Editing a nanobody against dynein light chain

The target is dynein light chain from Ascaridoidea.

Target sequence: MSGLSSEVTLSRQPRITLRNVEMNFEQALFAQAVAKEQIIAGNTNEKAIANALKSRFDERYGRCWQCIVGSSFGSFVTHSNNHFIYFYIDDFAVLLYKSA

Starting nanobody, numbered sequentially along the chain: EVKLVESGGGLVQPGGSLRLSCAASGFSSRIGYAGWYRQTPGKQRDLVADIVLDDGPGYGDSVKGRFTISRDNTKNTVYLQMNSLKPEDTAVYYCAAIEPSDLDNYYWGQGTQVTVSS

This is the structural model for those sequences.
């Protein structure tokens, strides 16, 4: 007897683990918020999650953001000063940065 | 205990207006991120509008120019002014929030129904 919307709860909280944050607090907060909304919405497609992060960042903060989402990858990138974040949300590693 | 309470939903004719409110309590600091999302049956929740701290608001493409998000930091309350409503805006509207001191927790309200029909 449940309506989908009436039963939204806090029981399904994705877990964030920050690894490397070279980003101002407002942008870091927003990156985590966007990632959380994707997971809570049930999105498990890594490319779709990366696109959501990149698109939201480009629109809010201006172009040239890049995003990689996956469970296992190595990376080295060149980025604008103070425009880099690397974190996990659940089992997804998220790399988000603005190109130099 | 953190709690988000939406209000202001209801039945309205096309072209009408509604103002949604999201009252937050139990937060240890001001809300850092707040957003309004909506969901129709069988679909995922879609972003309607959000605010991050002192940054300007963001809007989903289908509501730009018609909806306005605002906040009252002294009361930890977030508003969504909805003008020029269309049948396509019919959905359950949810408030979501994160406080800066607890980035692990993304809180949702229970939702408020908005129905736009003649």
């Amino acid at each position: 007897m449940s309506g989908l919307s009436s039963e939204v709860t806090l029981s399904r909280q994705p877990r964030i683990t920050l690894r490397n944050v070279e980003m101002n607090f407002e942008q870091a907060l927003f990156a985590q918020a966007v990632a959380k909304e994707q997971i809570i919405a049930g999105n498990t497609n890594e490319k779709a999650i990366a696109n959501a992060l990149k698109s939201r960042f480009d629109e809010r903060y201006g172009r040239c953001w890049q995003c990689i989402v996956g469970s296992s990858f190595g990376s080295f990138v060149t980025h604008s000063n103070n425009h880099f974040i690397y974190f996990y949300i659940d089992d997804f590693a998220v790399l988000l940065y603005k190109s130099a | 205990e953190v709690k988000l309470v939406e209000s202001g939903g209801g039945l309205v004719q096309p072209g009408g207006s509604l103002r949604l409110s999201c009252a937050a309590s139990g937060f240890s600091s001001r809300i850092g991120y707040a957003g309004w999302y909506r969901q129709t049956p069988g679909k995922q929740r879609d972003l309607v509008a959000d605010i991050v701290l002192d940054d300007g608001p963001g809007y989903g493409d289908s509501v730009k120019g018609r909806f306005t998000i605002s906040r009252d930091n002294t009361k930890n309350t977030v508003y969504l002014q909805m003008n020029s409503l269309k049948p396509e805006d019919t959905a359950v509207y949810y408030c979501a929030a994160i406080e800066p001191s607890d980035l692990d927790n993304y809180y949702w309200g229970q939702g408020t129904q908005v129905t736009v029909s003649s």

All structures and outcomes here are computed predictions, not laboratory measurements.

Q: What does L53M+P100Y+L103E do to the starting nanobody?

A: Predicted affinity is far lower, so the starting design remains the template, the best design so far. Its L53 in CDR2 rests against target F25, E26 and L29, while in CDR3, P100 meets target F25 and L103 meets target Q32 and K36. The variant has no reliable placement on the target, so its new contacts are unknown.

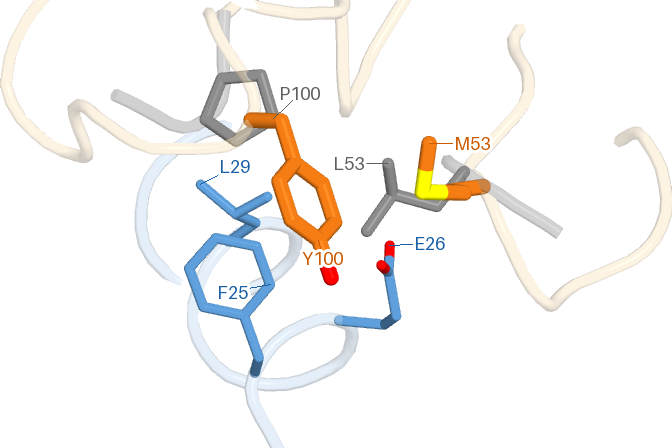
Binder edits L53M+P100Y beside target F25, E26 and L29, with old side chains gray, new ones orange and target residues blue. Only one of the repeated predictions is pictured each time, with dashes for its possible hydrogen bonds; the description keeps to bonds found in a majority of the models.

Q: How does L53G+G56H+D104T fare?

A: It has lower predicted affinity. Glycine removes the binder side chain covering target F25 and L29, a plausible cost. Binder G56 only grazes target R60, as D104 does target Q13, P14 and K36, but with the variant's position uncertain, neither of their edits can be cleared.

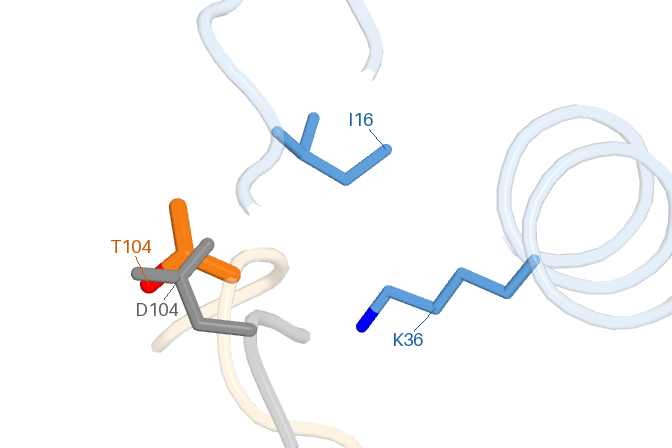
Binder edit D104T near target I16 and K36.

Q: What about G32R+L103Q+Y106V?

A: Predicted affinity is much lower. Binder Y106 lies across target A33, K36 and I40, a span valine may be too short to cover, and arginine adds bulk near target L29. Both explanations are guesses, since no dependable complex emerges.

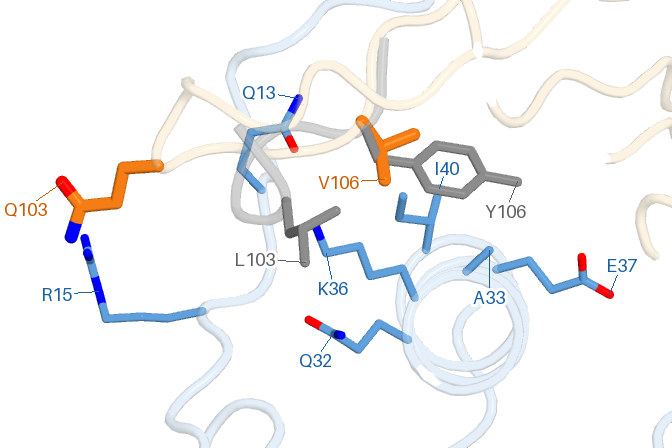
Binder edits L103Q+Y106V overlaid on the template's pose, near target Q32, A33, K36 and I40.

Q: What happens with Y33M+L53R+Y107F?

A: This variant is far lower in predicted affinity, and its placement is unresolved. It gives up the binder ring against target F30 and A33 and puts a charge beside target F25 and L29, either of which could disturb nonpolar packing. Binder Y107 has no consistent contact to lose.

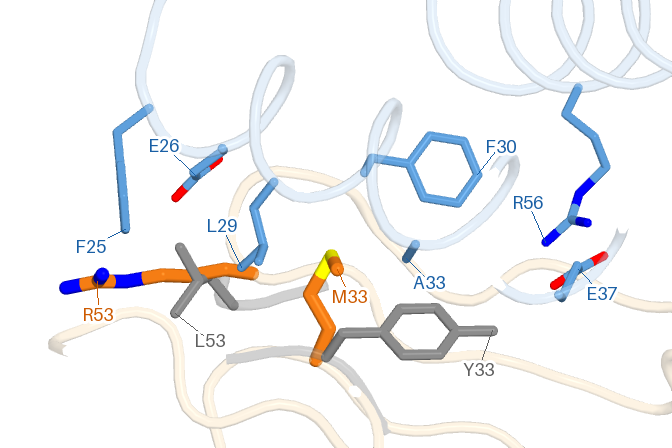
Binder edits Y33M+L53R overlaid on the template's pose, near target F25, L29, F30 and A33.

Q: What does L103E do alone?

A: Predicted affinity is far lower. Binder L103 leans on target Q32 and forms a backbone hydrogen bond with target K36. Glutamate might seem a natural partner for that lysine, yet the variant finds no clear binding position. The site probably prefers a nonpolar side chain to a charge that must shed water.

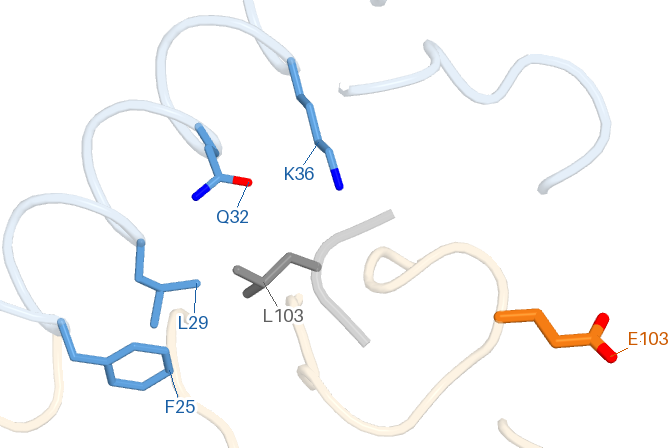
Binder edit L103E overlaid on the template's pose, near target L29, Q32 and K36.

Q: How does G32A+D54Y+D104N compare?

A: Its predicted affinity is much lower. Replacing binder D54 removes a negative charge near target E26, which ought to ease repulsion, and the other two positions make only glancing contacts. The old contacts do not explain the loss, and the new ones are uncertain.

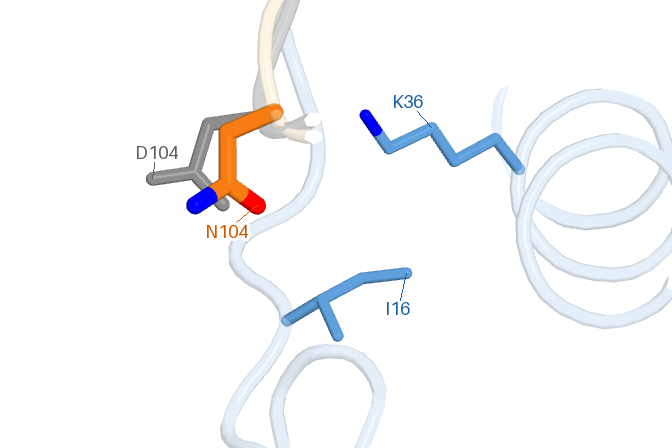
Binder edit D104N near target I16 and K36.

Q: What comes of G56S+L103I+Y106L?

A: Predicted affinity is higher, and this variant becomes the template. Binder S56 forms a backbone hydrogen bond with target R60, which glycine only brushed. Binder I103 settles against target L29, giving up leucine's contacts with Q32 and K36. Binder L106 keeps the backbone bond to target Q13 and the packing with K36 and I40, while trading A33 for E37. Both CDR3 replacements are nonpolar, which plausibly suits this helix face, though no edit can be credited alone.

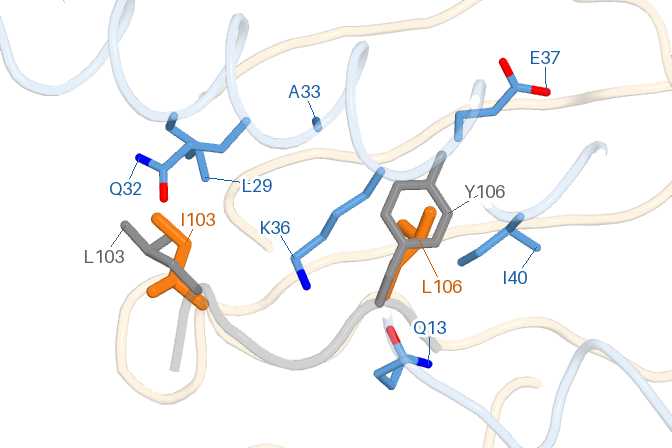
Binder edits L103I+Y106L among target Q13, L29, K36, E37 and I40.

Q: What does L53W+S56E+P57G do to this template?

A: It leaves predicted affinity far lower, with no trustworthy complex. Tryptophan may crowd target F25 and E26, glutamate replaces the serine bonded to target R60, and exchanging proline for glycine may loosen CDR2.

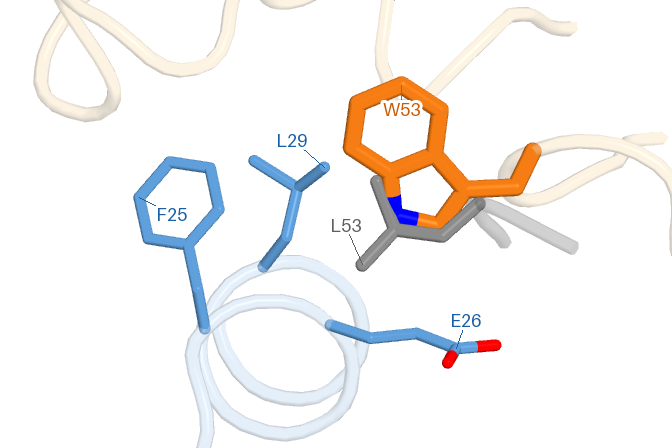
Binder edit L53W beside target F25, E26 and L29.

Q: And D54E+E99Y+P100L?

A: Predicted affinity is far higher, and all three edits enter the template. Binder L100 meets target F25 as proline did, perhaps covering the ring better. Binder positions 54 and 99 have no lasting contact before or after. Elsewhere, binder S56 gains a hydrogen bond to target E26, and binder I103 a backbone bond to target K36. Binder D55 loses its contact with the like-charged target E26. Against that, binder L53 leaves target L29, and binder D61 nears another acid, target E59. The gain may partly reflect loops resettling.

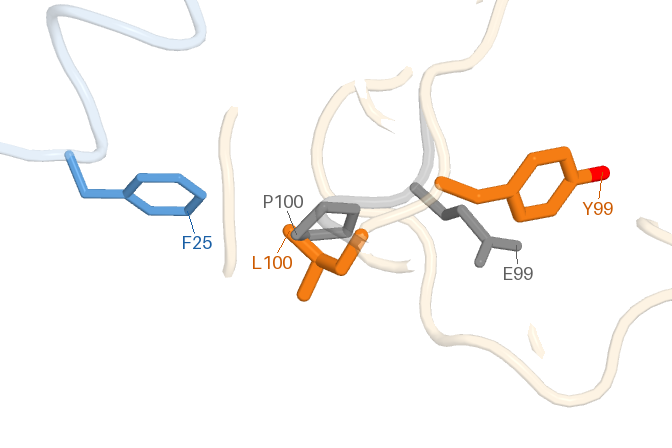
Binder edits E99Y+P100L with target F25.

Q: What is the effect of Y33E+V52G+L53R?

A: The result is much lower predicted affinity. In the template, these three binder residues together cover target F25, E26, L29, F30 and A33. Two charges and a glycine seem a poor match for that largely greasy surface, though the variant cannot be placed reliably.

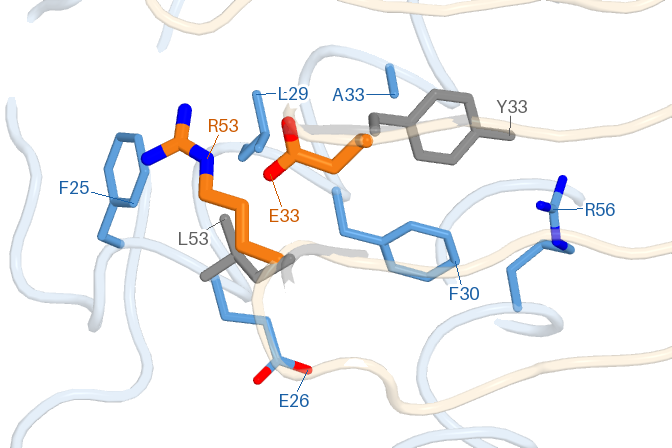
Binder edits Y33E+L53R overlaid on the template's pose, near target F25, E26, L29, F30 and A33.

Q: How does S56A+L100R+I103E turn out?

A: Predicted affinity is far lower. Binder A56 keeps the backbone bond to target R60 but, lacking a hydroxyl, loses the side-chain bonds to target E26 and R60. Binder E103 retains the backbone bond to target K36, and both it and R100 press against target F25. Lost hydrogen bonds and charges beside a nonpolar ring could each contribute.

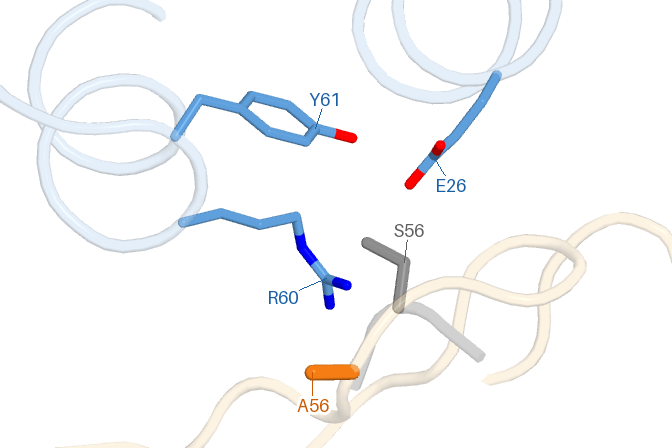
Binder edit S56A beside target E26, R60 and Y61.

Q: What follows from D50F+V52K+I98N?

A: Predicted affinity ends up much lower, and the binding position is unclear. Phenylalanine cannot replace the salt bridges from binder D50 to target R56 and R60. The other edits make nonpolar contacts polar: binder V52 against target F30, and binder I98 against target L29 and A33.

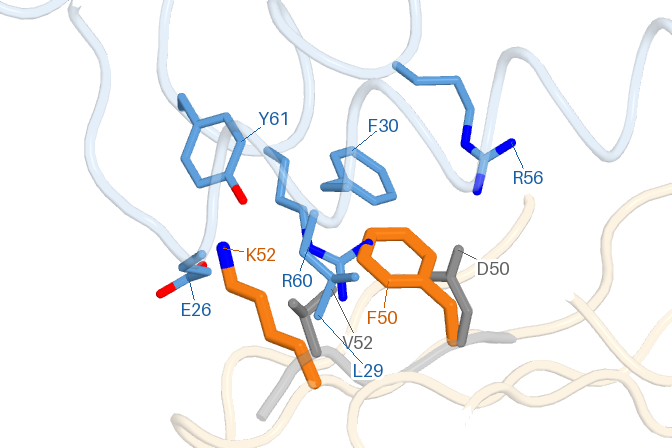
Binder edits D50F+V52K overlaid on the template's pose, near target E26, F30, R56 and R60.

Q: What about V52Q+D104Y+N105H?

A: Its predicted affinity is far lower. Binder V52 nestles against target E26 and F30, binder D104 has a backbone bond to target K36, and binder N105 touches target Q13. All three replacements are larger and may not fit, but no reliable complex is available to check.

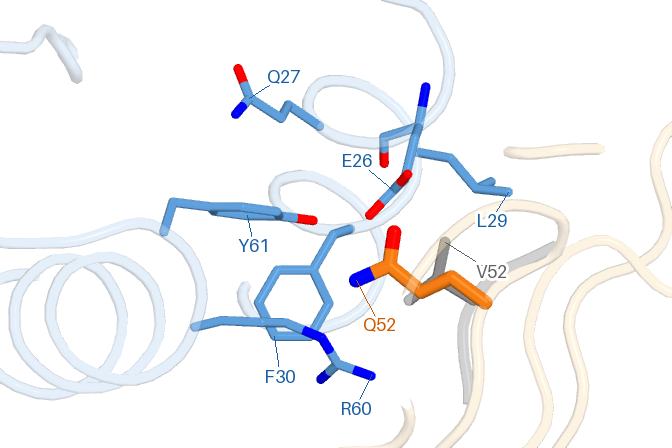
Binder edit V52Q overlaid on the template's pose, near target E26, L29 and F30.

Q: How does Y33L+D50L+S56N fare?

A: Much lower predicted affinity results. The binder loses its ring against target L29, F30 and A33, its acid facing target R56 and R60, and its hydroxyl linking target E26 and R60. Any of these could matter, and the new contacts are unresolved.

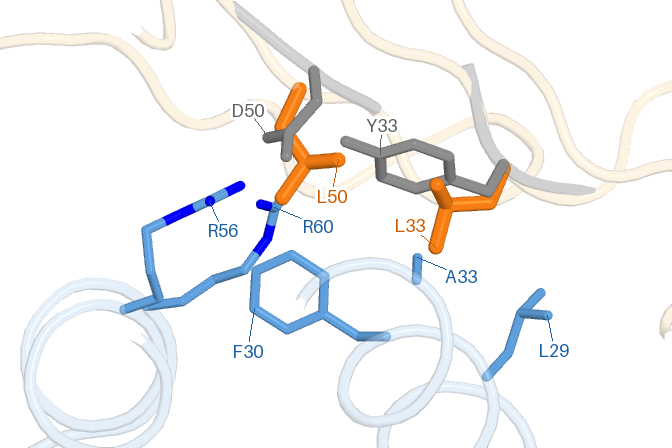
Binder edits Y33L+D50L overlaid on the template's pose, near target F30, A33, R56 and R60.

Q: What does P57I do alone?

A: Predicted affinity is higher, so I57 joins the template. Like proline, it only skims target R60. Binder S56 gains packing against target E26, while binder W108 loses contact with target I40. Removing proline's backbone constraint may let CDR2 settle better, but direct contacts do not explain the gain.

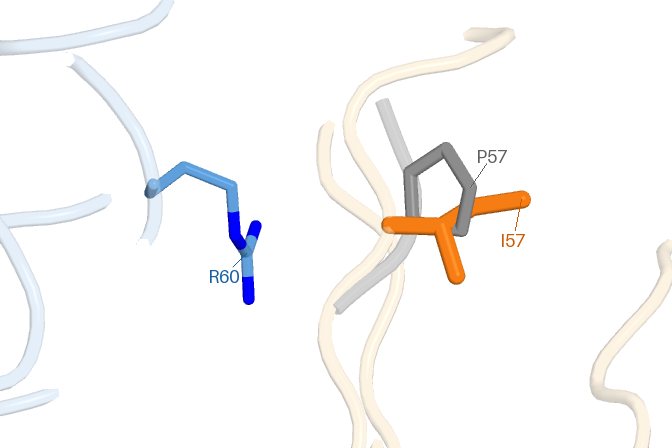
Binder edit P57I near target R60.

Q: What happens with Y33F+D50I+N105W?

A: The variant is far lower in predicted affinity and has no settled position. Phenylalanine preserves the ring facing target F30 and A33, but isoleucine cannot form salt bridges with target R56 and R60, and tryptophan adds bulk beside target Q13. Their effects cannot be separated.

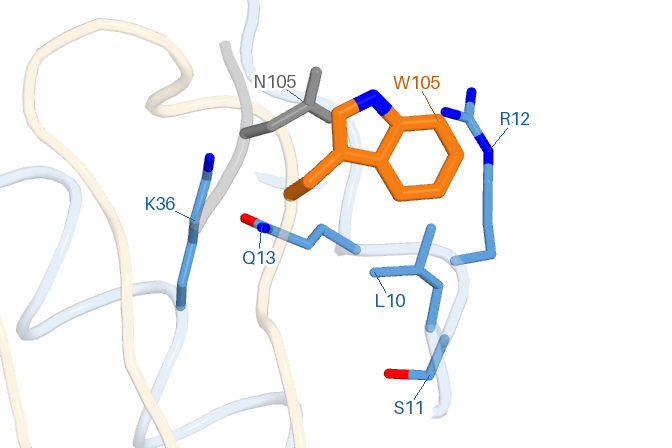
Binder edit N105W near target R12, Q13 and K36.

Q: And G32P+I103L+L106W?

A: Predicted affinity is much lower. Leucine at binder position 103 is compatible with the starting complex, so suspicion falls more on proline constraining CDR1 or tryptophan crowding target K36, E37 and I40. The modelled complex is too uncertain to decide.

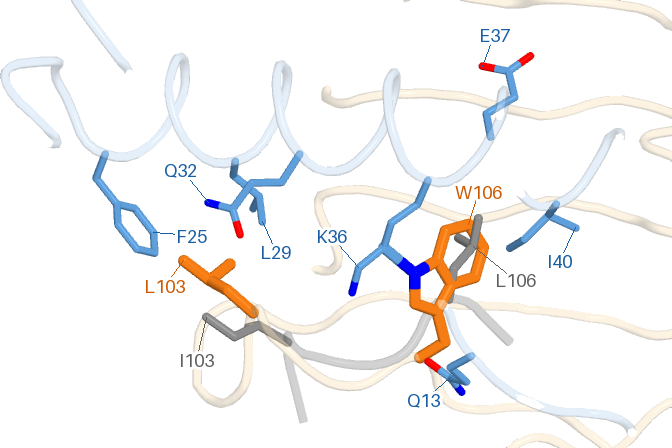
Binder edits I103L+L106W among target Q13, L29, K36, E37 and I40.

Q: What does L53W do alone?

A: It gives lower predicted affinity, and the template keeps leucine. Binder W53 touches the same target residues, F25 and E26, so the larger ring gains no new partner. A poorer fit is possible, though the contacts do not show why.

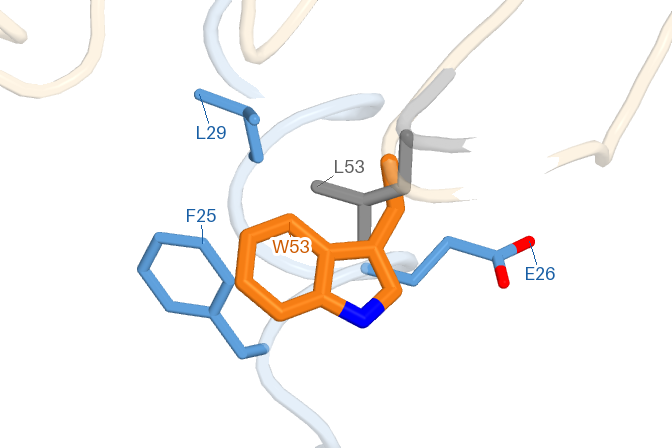
Binder edit L53W with target F25, E26 and L29.

The best design overall carries D54E+G56S+P57I+E99Y+P100L+L103I+Y106L. Its predicted affinity is far higher than the starting nanobody's, and its interface is modelled with confidence.

Final sequence: EVKLVESGGGLVQPGGSLRLSCAASGFSSRIGYAGWYRQTPGKQRDLVADIVLEDSIGYGDSVKGRFTISRDNTKNTVYLQMNSLKPEDTAVYYCAAIYLSDIDNLYWGQGTQVTVSS

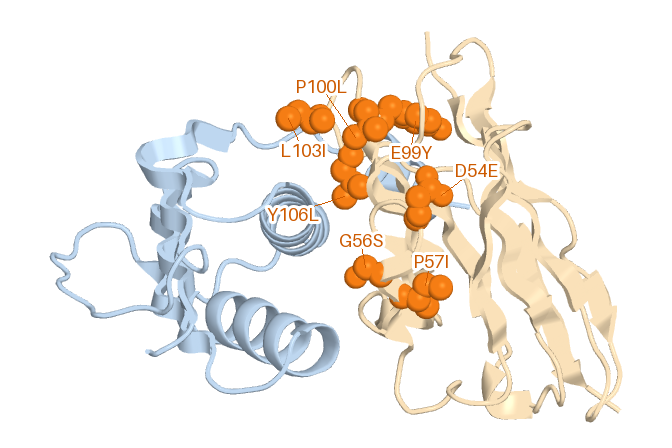
The final complex, with the target pale blue, the binder pale orange and side chains that differ from the start as orange spheres.

The predictions favor a binder that covers the target's helical patch of F25, L29, F30 and A33 with nonpolar groups: an aromatic ring at binder position 33 and aliphatic side chains at 52, 53, 98 and 100. Binder I103 and L106 extend the interface with backbone bonds to target K36 and Q13 respectively, and L106 also reaches target I40.

On the polar side, they favor an acid at binder position 50 for target R56 and R60, and a small hydroxyl at 56 linking target E26 and R60, followed by isoleucine rather than proline at 57. Binder K64, never edited, pairs with target E59.

The clearest things to avoid are glutamate at binder position 103 and tryptophan at 53, each of which lowers predicted affinity alone. More tentatively, since the evidence comes from combined edits, the predictions disfavor removing binder D50, replacing binder G32, or placing charges against the target's nonpolar patch.